# Substitutions in a minibinder against an Enterococcus NUDIX protein

The target was a NUDIX domain-containing protein from Enterococcus, and the sequence used may represent one domain of it. The modelled site lay mostly on its strands and loops.

Target sequence: MQVTIIDTSSEFEKKVNFSYVVIISKYMGKFLFVRHKNRITLEIPGGKIEHGETAYEAAHRELAEETGATIFSLKKVFYYEVSTPLKTDYGMVFVSNVTQKSADLKFEISELYELNEFPKNSTYPTIQQKIFSHYLLNNA

Starting minibinder, 72 residues: SEHLTPEEQQAVLDFFMEVWEELASKQGPDDPELVAMPRLIEEIQRAIAQGDPEARAKLHELEDMLFDFIHS

Folding the sequences together gives this model.
Amino acid sequence: MQVTIIDTSSEFEKKVNFSYVVIISKYMGKFLFVRHKNRITLEIPGGKIEHGETAYEAAHRELAEETGATIFSLKKVFYYEVSTPLKTDYGMVFVSNVTQKSADLKFEISELYELNEFPKNSTYPTIQQKIFSHYLLNNA
Amino acid sequence: SEHLTPEEQQAVLDFFMEVWEELASKQGPDDPELVAMPRLIEEIQRAIAQGDPEARAKLHELEDMLFDFIHS
């Protein structure tokens, strides 16, 4: 499996279909990570783009569902490619500044963590740690 | 698109088994999304050994399940 970061390009977006979104989000100066109810590992908020959704719509939906965010910005920053001998998939990476989230929001499928750095107990760091490290190098 | 030989299909399956093992080692053995994959892996193993034309489609199914889990 190879993971490659790709700069944003309107030409590239016309050429490929995106399967996934990832949202690097900050709340009160800390990054938001999620733990799904049935998992013991942490992940960057995100998920699969549903049929009929744009990547932006999927990112908005996933961030709201997984973190309870109610007022937030959403900005496309780069793409990533995941390749195997069998196929290539593309994901779109967003950055979000979350200014307000629901205090009474309990997700049966996730718990929310506020961290200063990428967690050591991540689900599959080969992809998400590379994404997060690229964000840090370009926003430090 | 290029056809995979049985040897190439086995190499791809071996790689997906490594990905599955890494995911499973980090979760509990009863993770509902991961628990279905060993049966599919066994089916793919048999399909490759028998030269079954469905082996490639089953490999794509396993890949989709692994990537969807990673990108939950």

All structures and outcomes here came from computation rather than measurement.

In the starting model, binder helix 1 reached from the target's Thr84, Pro85 and Leu86, past Met1, to the loop carrying Thr123 and Tyr124. The binder's next loop and the start of helix 2 met the target loop around Arg39. Helix 3 crossed the target's strands, ending near Tyr20 and Arg39. Each trial was compared with the parent sequence, meaning the best-ranked design at that point.

## Around the target's Arg39 loop

Trial 1 changed binder phenylalanine 69 to methionine, and predicted affinity fell sharply. In the parent, this helix 3 residue rested against target Arg39 and Thr123, with its backbone hydrogen-bonded to Arg39. The variant could not be placed reliably on the target. Methionine is hydrophobic but flexible, so the result suggested that a flat, rigid ring mattered here.

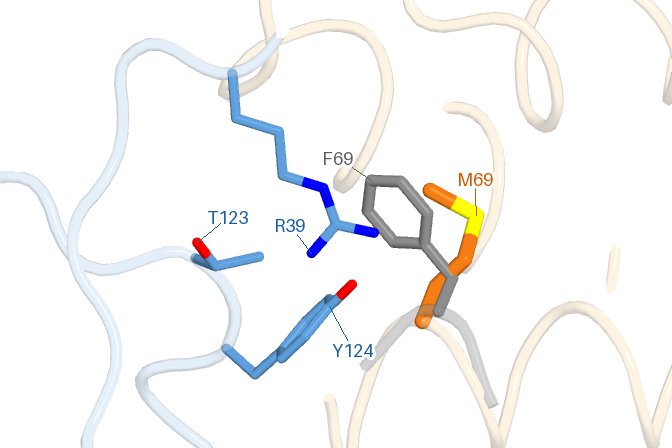
Binder phenylalanine 69 to methionine, with the old side chain in gray, the new one in orange, and target Arg39, Thr123 and Tyr124 in blue. Throughout, dashed lines are the polar contacts of just the one model drawn; the text follows the consensus of the predictions, so the two can differ.

In trial 2, binder phenylalanine 69 to glutamate was a large loss for predicted binding. An acid might in principle have paired with target Arg39, but no dependable complex emerged. Charge was apparently no replacement for the ring's packing against target Arg39 and Thr123.

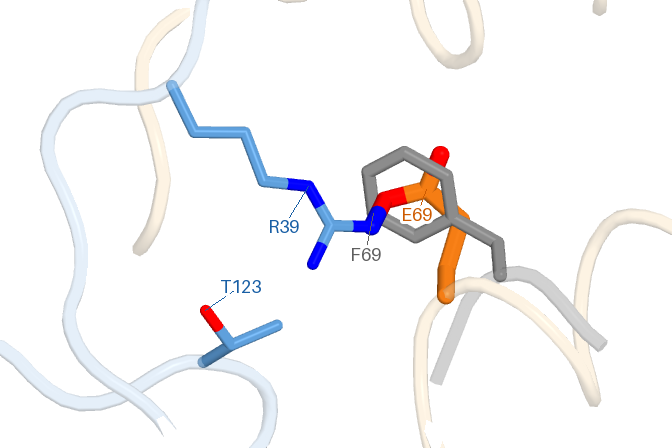
Binder phenylalanine 69 to glutamate, beside target Arg39 and Thr123.

The trial 3 variant, binder glutamine 27 to alanine, was predicted to bind worse. From the loop after helix 1, the glutamine had touched target Arg39 and hydrogen-bonded to Thr41 and the backbone of Ile40. The variant's placement was uncertain, but a methyl side chain cannot form hydrogen bonds, which plausibly explained the decline.

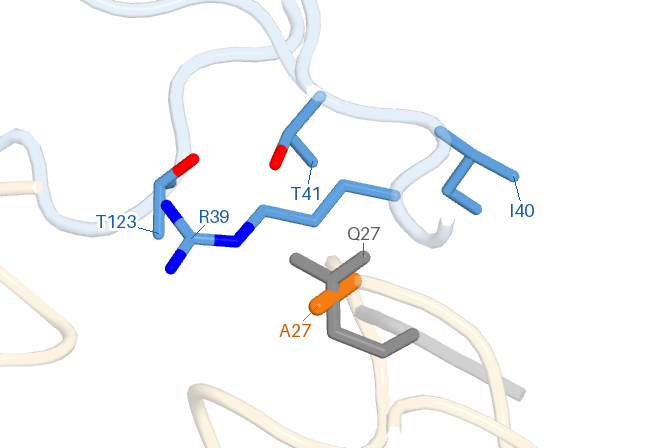
Binder glutamine 27 to alanine, with target Arg39, Ile40, Thr41 and Thr123.

In trial 4, binder glutamate 33 to aspartate probably left binding about as tight, according to the prediction. The glutamate, in helix 2, had formed a salt bridge with target Arg39, which the shorter aspartate only grazed. Elsewhere, binder Phe67 picked up a contact with target Lys87. The salt bridge seemed to contribute little, and the parent sequence was retained.

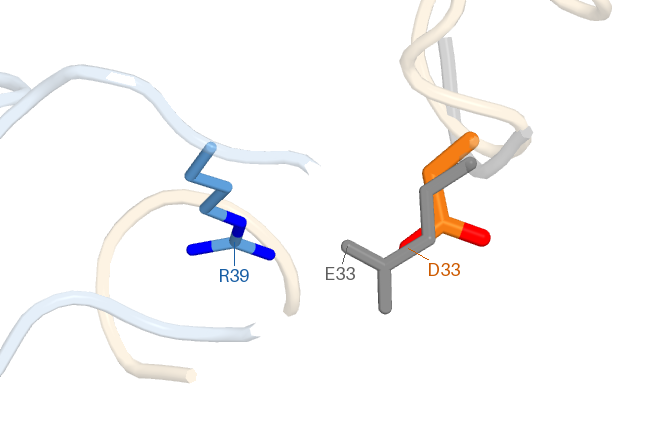
Binder glutamate 33 to aspartate, near target Arg39.

## The binder's two ends

Taken alone, binder threonine 5 to serine in trial 5 gave a variant expected to bind about as tightly as the parent. Neither residue made a lasting contact with the target from this N-terminal loop, so removing a methyl group had no evident way to affect the interface.

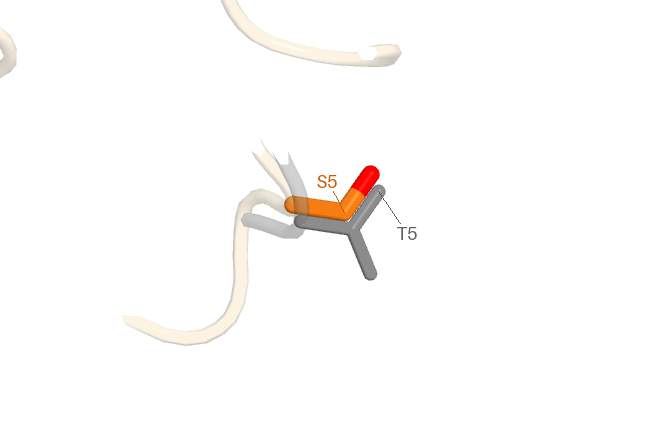
Binder threonine 5 to serine, with no target residue close enough to be drawn.

Trial 6 changed binder histidine 71 to isoleucine, and predicted affinity stayed about the same. At the end of helix 3, the histidine had lain against target Tyr20 and Tyr80 and hydrogen-bonded to the latter. Isoleucine touched target Tyr20 and Gly47. Binder Asp68 lost its hydrogen bond to target Tyr20, while binder Phe15 reached target Pro85. The new packing may have offset the lost polar contacts.

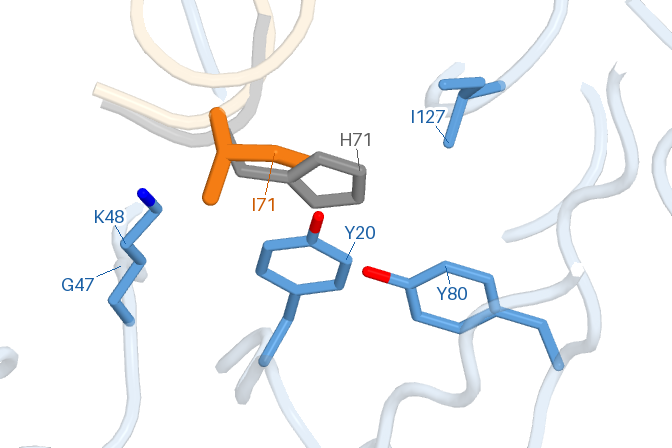
Binder histidine 71 to isoleucine, among target Tyr20, Gly47, Lys48, Tyr80 and Ile127.

## Polar contacts with target Lys87 and Arg39

In trial 7, binder aspartate 64 to tryptophan was a loss for computed binding. The aspartate had linked helix 3 to target Lys87 through a salt bridge, and the variant gave no trustworthy binding geometry. Either the missing charge or the bulk of the indole could have been responsible.

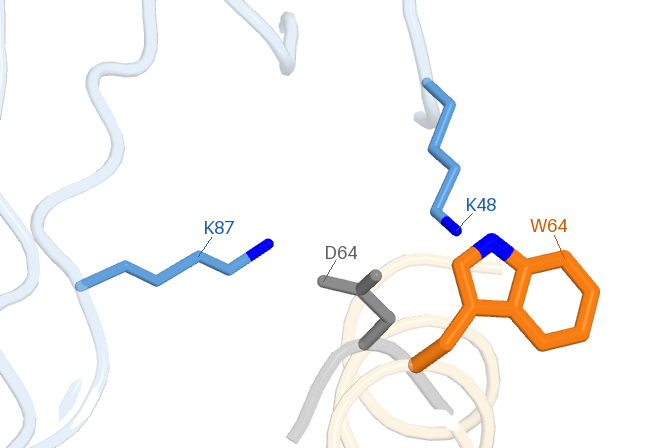
Binder aspartate 64 to tryptophan, near target Lys48 and Lys87.

The trial 8 variant, binder glutamate 33 to phenylalanine, was modelled as binding about as well as the parent. The salt bridge to target Arg39 disappeared and the ring found no consistent partner, while binder Phe67 again met target Lys87. Together with the aspartate result, this suggested that binder position 33 needed neither a charge nor a direct contact.

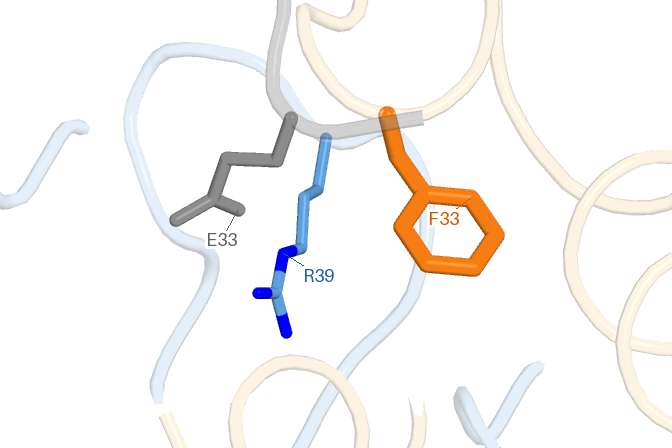
Binder glutamate 33 to phenylalanine, with target Arg39.

Binder serine 72 to histidine, in trial 9, probably left predicted binding just as tight. The terminal serine had hydrogen-bonded to target Arg39, whereas histidine hydrogen-bonded to target His36 and leaned on both residues. Binder Phe15 and Phe67 gained contacts with target Pro85 and Tyr20, respectively, but binder Asp68 lost its hydrogen bond to that tyrosine. These exchanges appeared to balance.

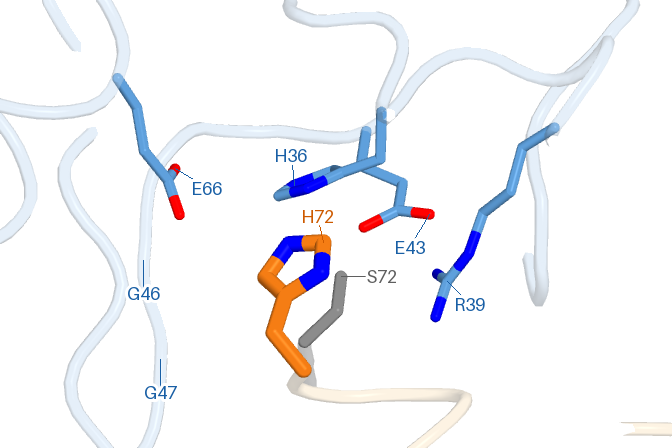
Binder serine 72 to histidine, with target residues including His36, Arg39 and Glu43.

## Beside target Thr123 and Tyr124

On its own, binder phenylalanine 69 to aspartate in trial 10 gave a variant expected to bind far less tightly than the parent. Its position on the target was unresolved. As with glutamate, the likely problem was an acid, costly to remove from water, where a ring had covered target Arg39 and Thr123.

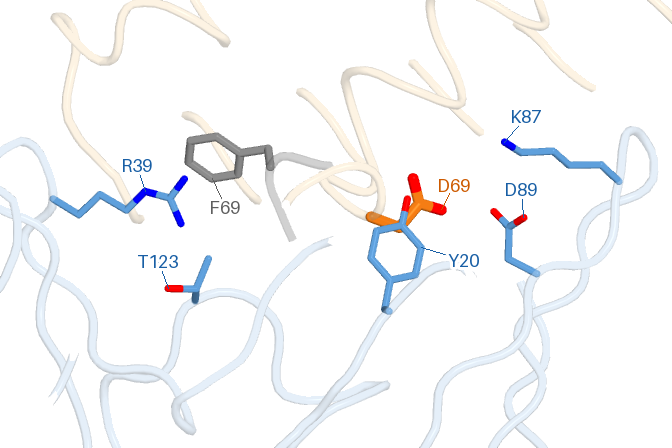
Binder phenylalanine 69 to aspartate, laid onto the parent's pose, with target Tyr20, Arg39, Lys87, Asp89 and Thr123.

Trial 11 changed binder leucine 23 to glutamine, and predicted affinity held roughly level. The leucine, in helix 1, had sat against target Thr123 and Tyr124. Glutamine kept the tyrosine contact and hydrogen-bonded to the threonine's backbone. Other contacts shifted: binder Asp31 gained a salt bridge with target Arg39, for example, while binder Lys26 lost its hydrogen bond to the backbone of target Ser122. The new polar contacts may have made up for what was lost.

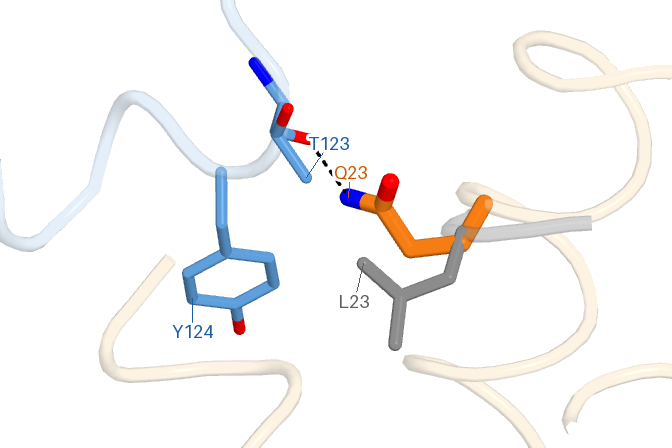
Binder leucine 23 to glutamine, beside target Thr123 and Tyr124.

In trial 12, binder phenylalanine 69 to arginine was a predicted loss for binding, though a smaller one than the other substitutions there. No reliable arrangement replaced the ring's contacts with target Arg39 and Thr123. Arginine's flat guanidinium group may have partly imitated a ring despite bringing like charges together, but this remained conjecture.

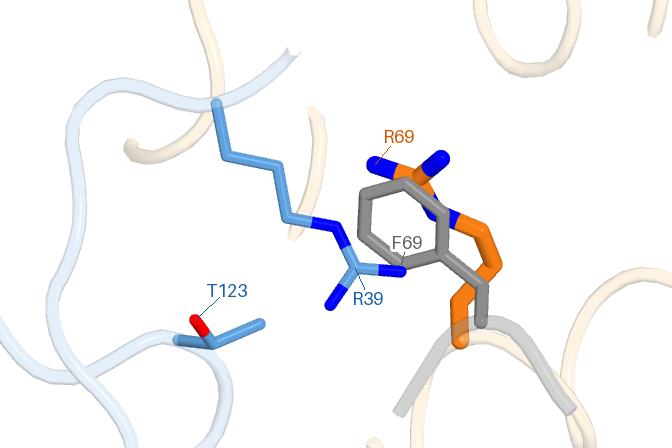
Binder phenylalanine 69 to arginine, with target Arg39 and Thr123.

## From the target's strands to Met1 and Tyr124

The trial 13 variant, binder glutamate 63 to tryptophan, was predicted to bind about as well as the parent. In helix 3, the glutamate had hydrogen-bonded to target Thr84 and lain against Thr84, Leu86 and Lys87. Tryptophan touched target Met1, Thr84 and Lys87 and hydrogen-bonded to Asp89. Nearby binder residues gained some packing, but binder Phe67 lost contact with target Met1 and Thr84. The indole thus seemed partly to take over surface that its neighbour had already covered.

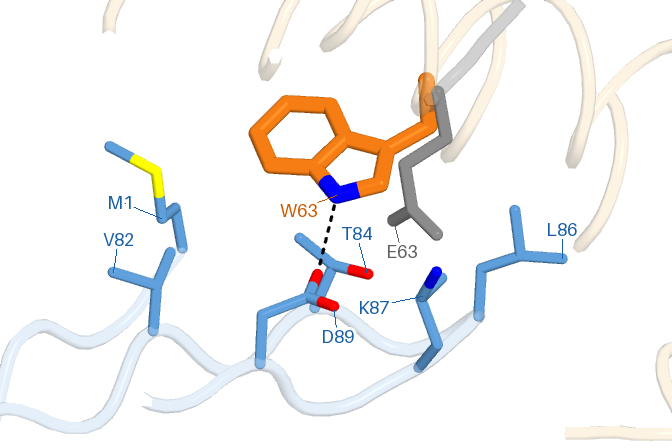
Binder glutamate 63 to tryptophan, among target Met1, Val82, Thr84, Leu86, Lys87 and Asp89.

In trial 14, binder leucine 23 to methionine probably weakened binding, as judged by the prediction. Leucine had fitted against target Thr123 and Tyr124, but the variant's contacts could not be assigned with confidence. Since glutamine was tolerated, loss of branching alone was an unlikely cause. Methionine perhaps gave up leucine's fit without supplying glutamine's hydrogen bond.

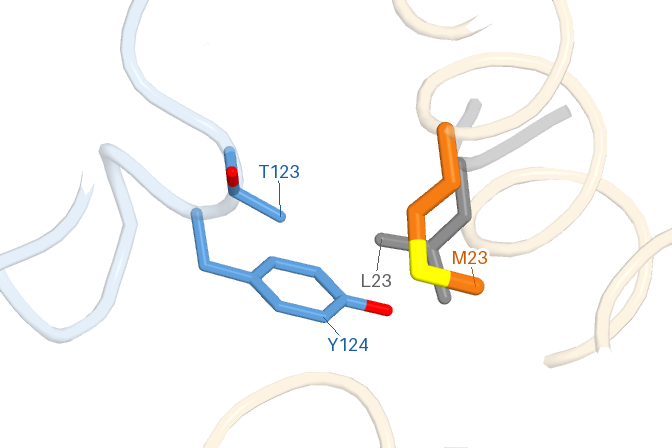
Binder leucine 23 to methionine, beside target Thr123 and Tyr124.

By itself, binder phenylalanine 67 to leucine in trial 15 gave a variant expected to bind far more tightly than the parent. The helix 3 phenylalanine had contacted target Met1, Val82 and Thr84, and leucine kept Met1 and Val82. Around it, binder Val19 and Ile70 reached target Met1, and binder Phe15 reached target Pro85. The smaller side chain may have let helices 1 and 3 settle more closely onto the target. Leu67 was carried forward in the parent sequence.

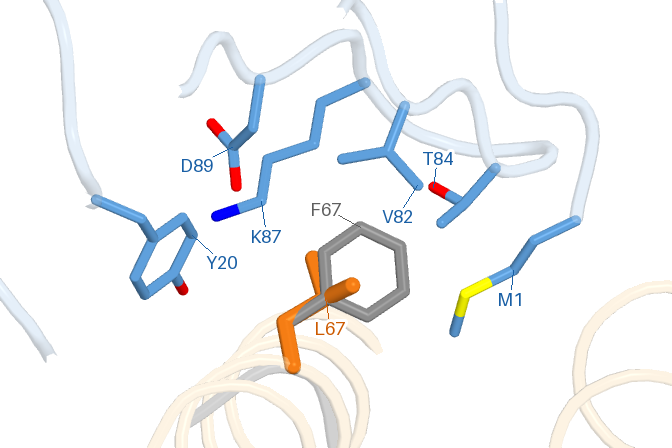
Binder phenylalanine 67 to leucine, with target residues including Met1, Tyr20, Val82 and Thr84.

## The rim near target Asn38 and Leu86

Trial 16 changed binder aspartate 31 to glutamate, and predicted affinity rose. From the loop before helix 2, both residues only brushed target Asn38 and Arg39, so the contacts did not explain the gain. Glu31 joined Leu67 in the parent sequence.

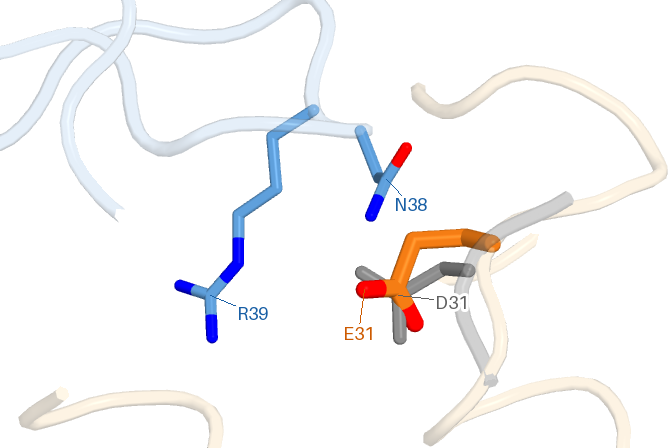
Binder aspartate 31 to glutamate, near target Asn38 and Arg39.

In trial 17, binder arginine 56 to leucine was neutral for predicted binding. The arginine, in helix 3, had no persistent target partner, and leucine made only glancing contact with target Leu86. The position was probably too peripheral for a hydrophobic group to help, and the substitution was not kept.

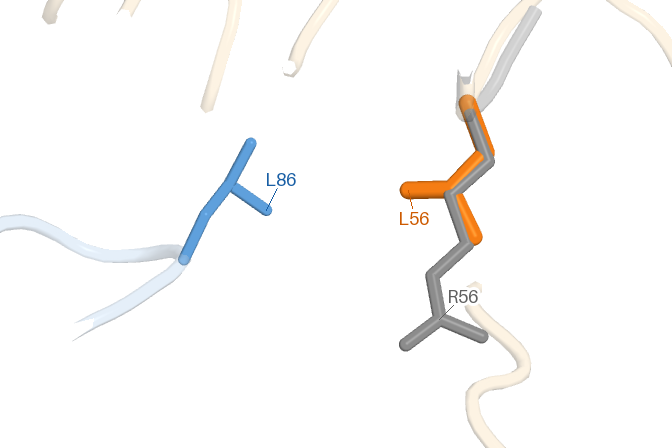
Binder arginine 56 to leucine, near target Leu86.

## The target's Thr84 to Asp89 segment

The trial 18 variant, binder glutamate 63 to histidine, was predicted to bind better. Histidine preserved the hydrogen bond to target Thr84 and the packing against Thr84, Leu86 and Lys87, and added a hydrogen bond to target Asp89. Tryptophan had traded one bond for the other, so holding both with a compact ring plausibly made the difference. The gain came even though binder Asp64 now lay close to the like-charged target Asp89 and some packing was lost, including that of binder Ile70 with target Met1. His63 was carried forward.

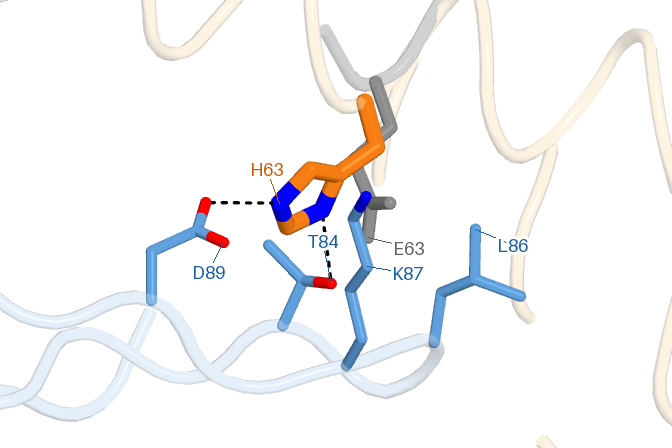
Binder glutamate 63 to histidine, among target Thr84, Leu86, Lys87 and Asp89.

In trial 19, binder phenylalanine 16 to asparagine probably left binding much weaker, going by the prediction. The helix 1 ring had covered target Thr84 and Leu86, whereas asparagine made no sustained contact. Binder Val12 reached target Leu86, but binder Val19 and Leu67 both lost target Met1, and binder Lys26 lost target Thr41. Removing the large nonpolar group seemed to loosen the interface well beyond its own position. The parent sequence was retained.

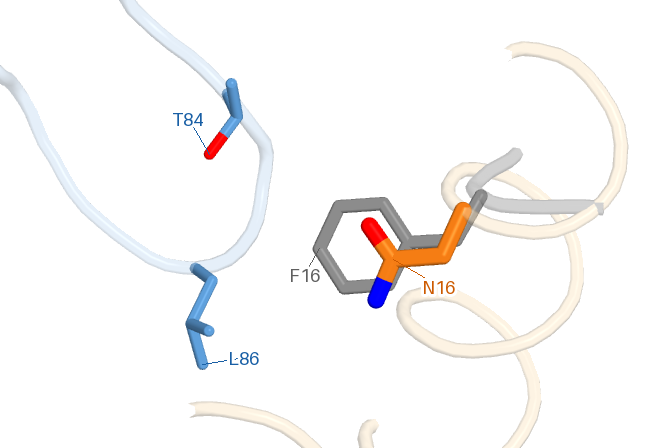
Binder phenylalanine 16 to asparagine, beside target Thr84 and Leu86.

## The whole interface

The best-ranked design was the trial 18 variant, combining aspartate 31 to glutamate, glutamate 63 to histidine and phenylalanine 67 to leucine. Its predicted binding was far better than that of the start, and its interface was modelled with confidence.

Final sequence: SEHLTPEEQQAVLDFFMEVWEELASKQGPDEPELVAMPRLIEEIQRAIAQGDPEARAKLHELHDMLLDFIHS

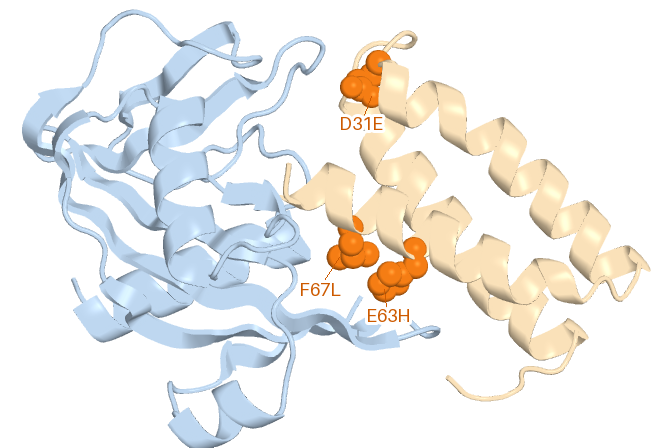
The final complex, with the target in pale blue, the binder in pale orange, and side chains that differ from the start as orange spheres.

The predictions favored phenylalanine at binder position 69, against target Arg39 and Thr123, and at position 16, against target Thr84 and Leu86. They strongly preferred leucine to phenylalanine at binder position 67, facing target Met1 and Val82. Among the binder's polar residues, they favored Gln27 for hydrogen bonds to target Ile40 and Thr41, His63 to bridge target Thr84 and Asp89, and Asp64 beside target Lys87. Glutamate was preferred to aspartate at binder position 31 for unclear reasons, and position 23 accepted leucine or glutamine.

Binder positions 5, 33, 56, 71 and 72 tolerated the substitutions tried without benefiting from them. The changes to avoid, by these predictions, were methionine or a charged residue at 69, a small polar residue such as asparagine at 16, truncation to alanine at 27, tryptophan at 64 and methionine at 23.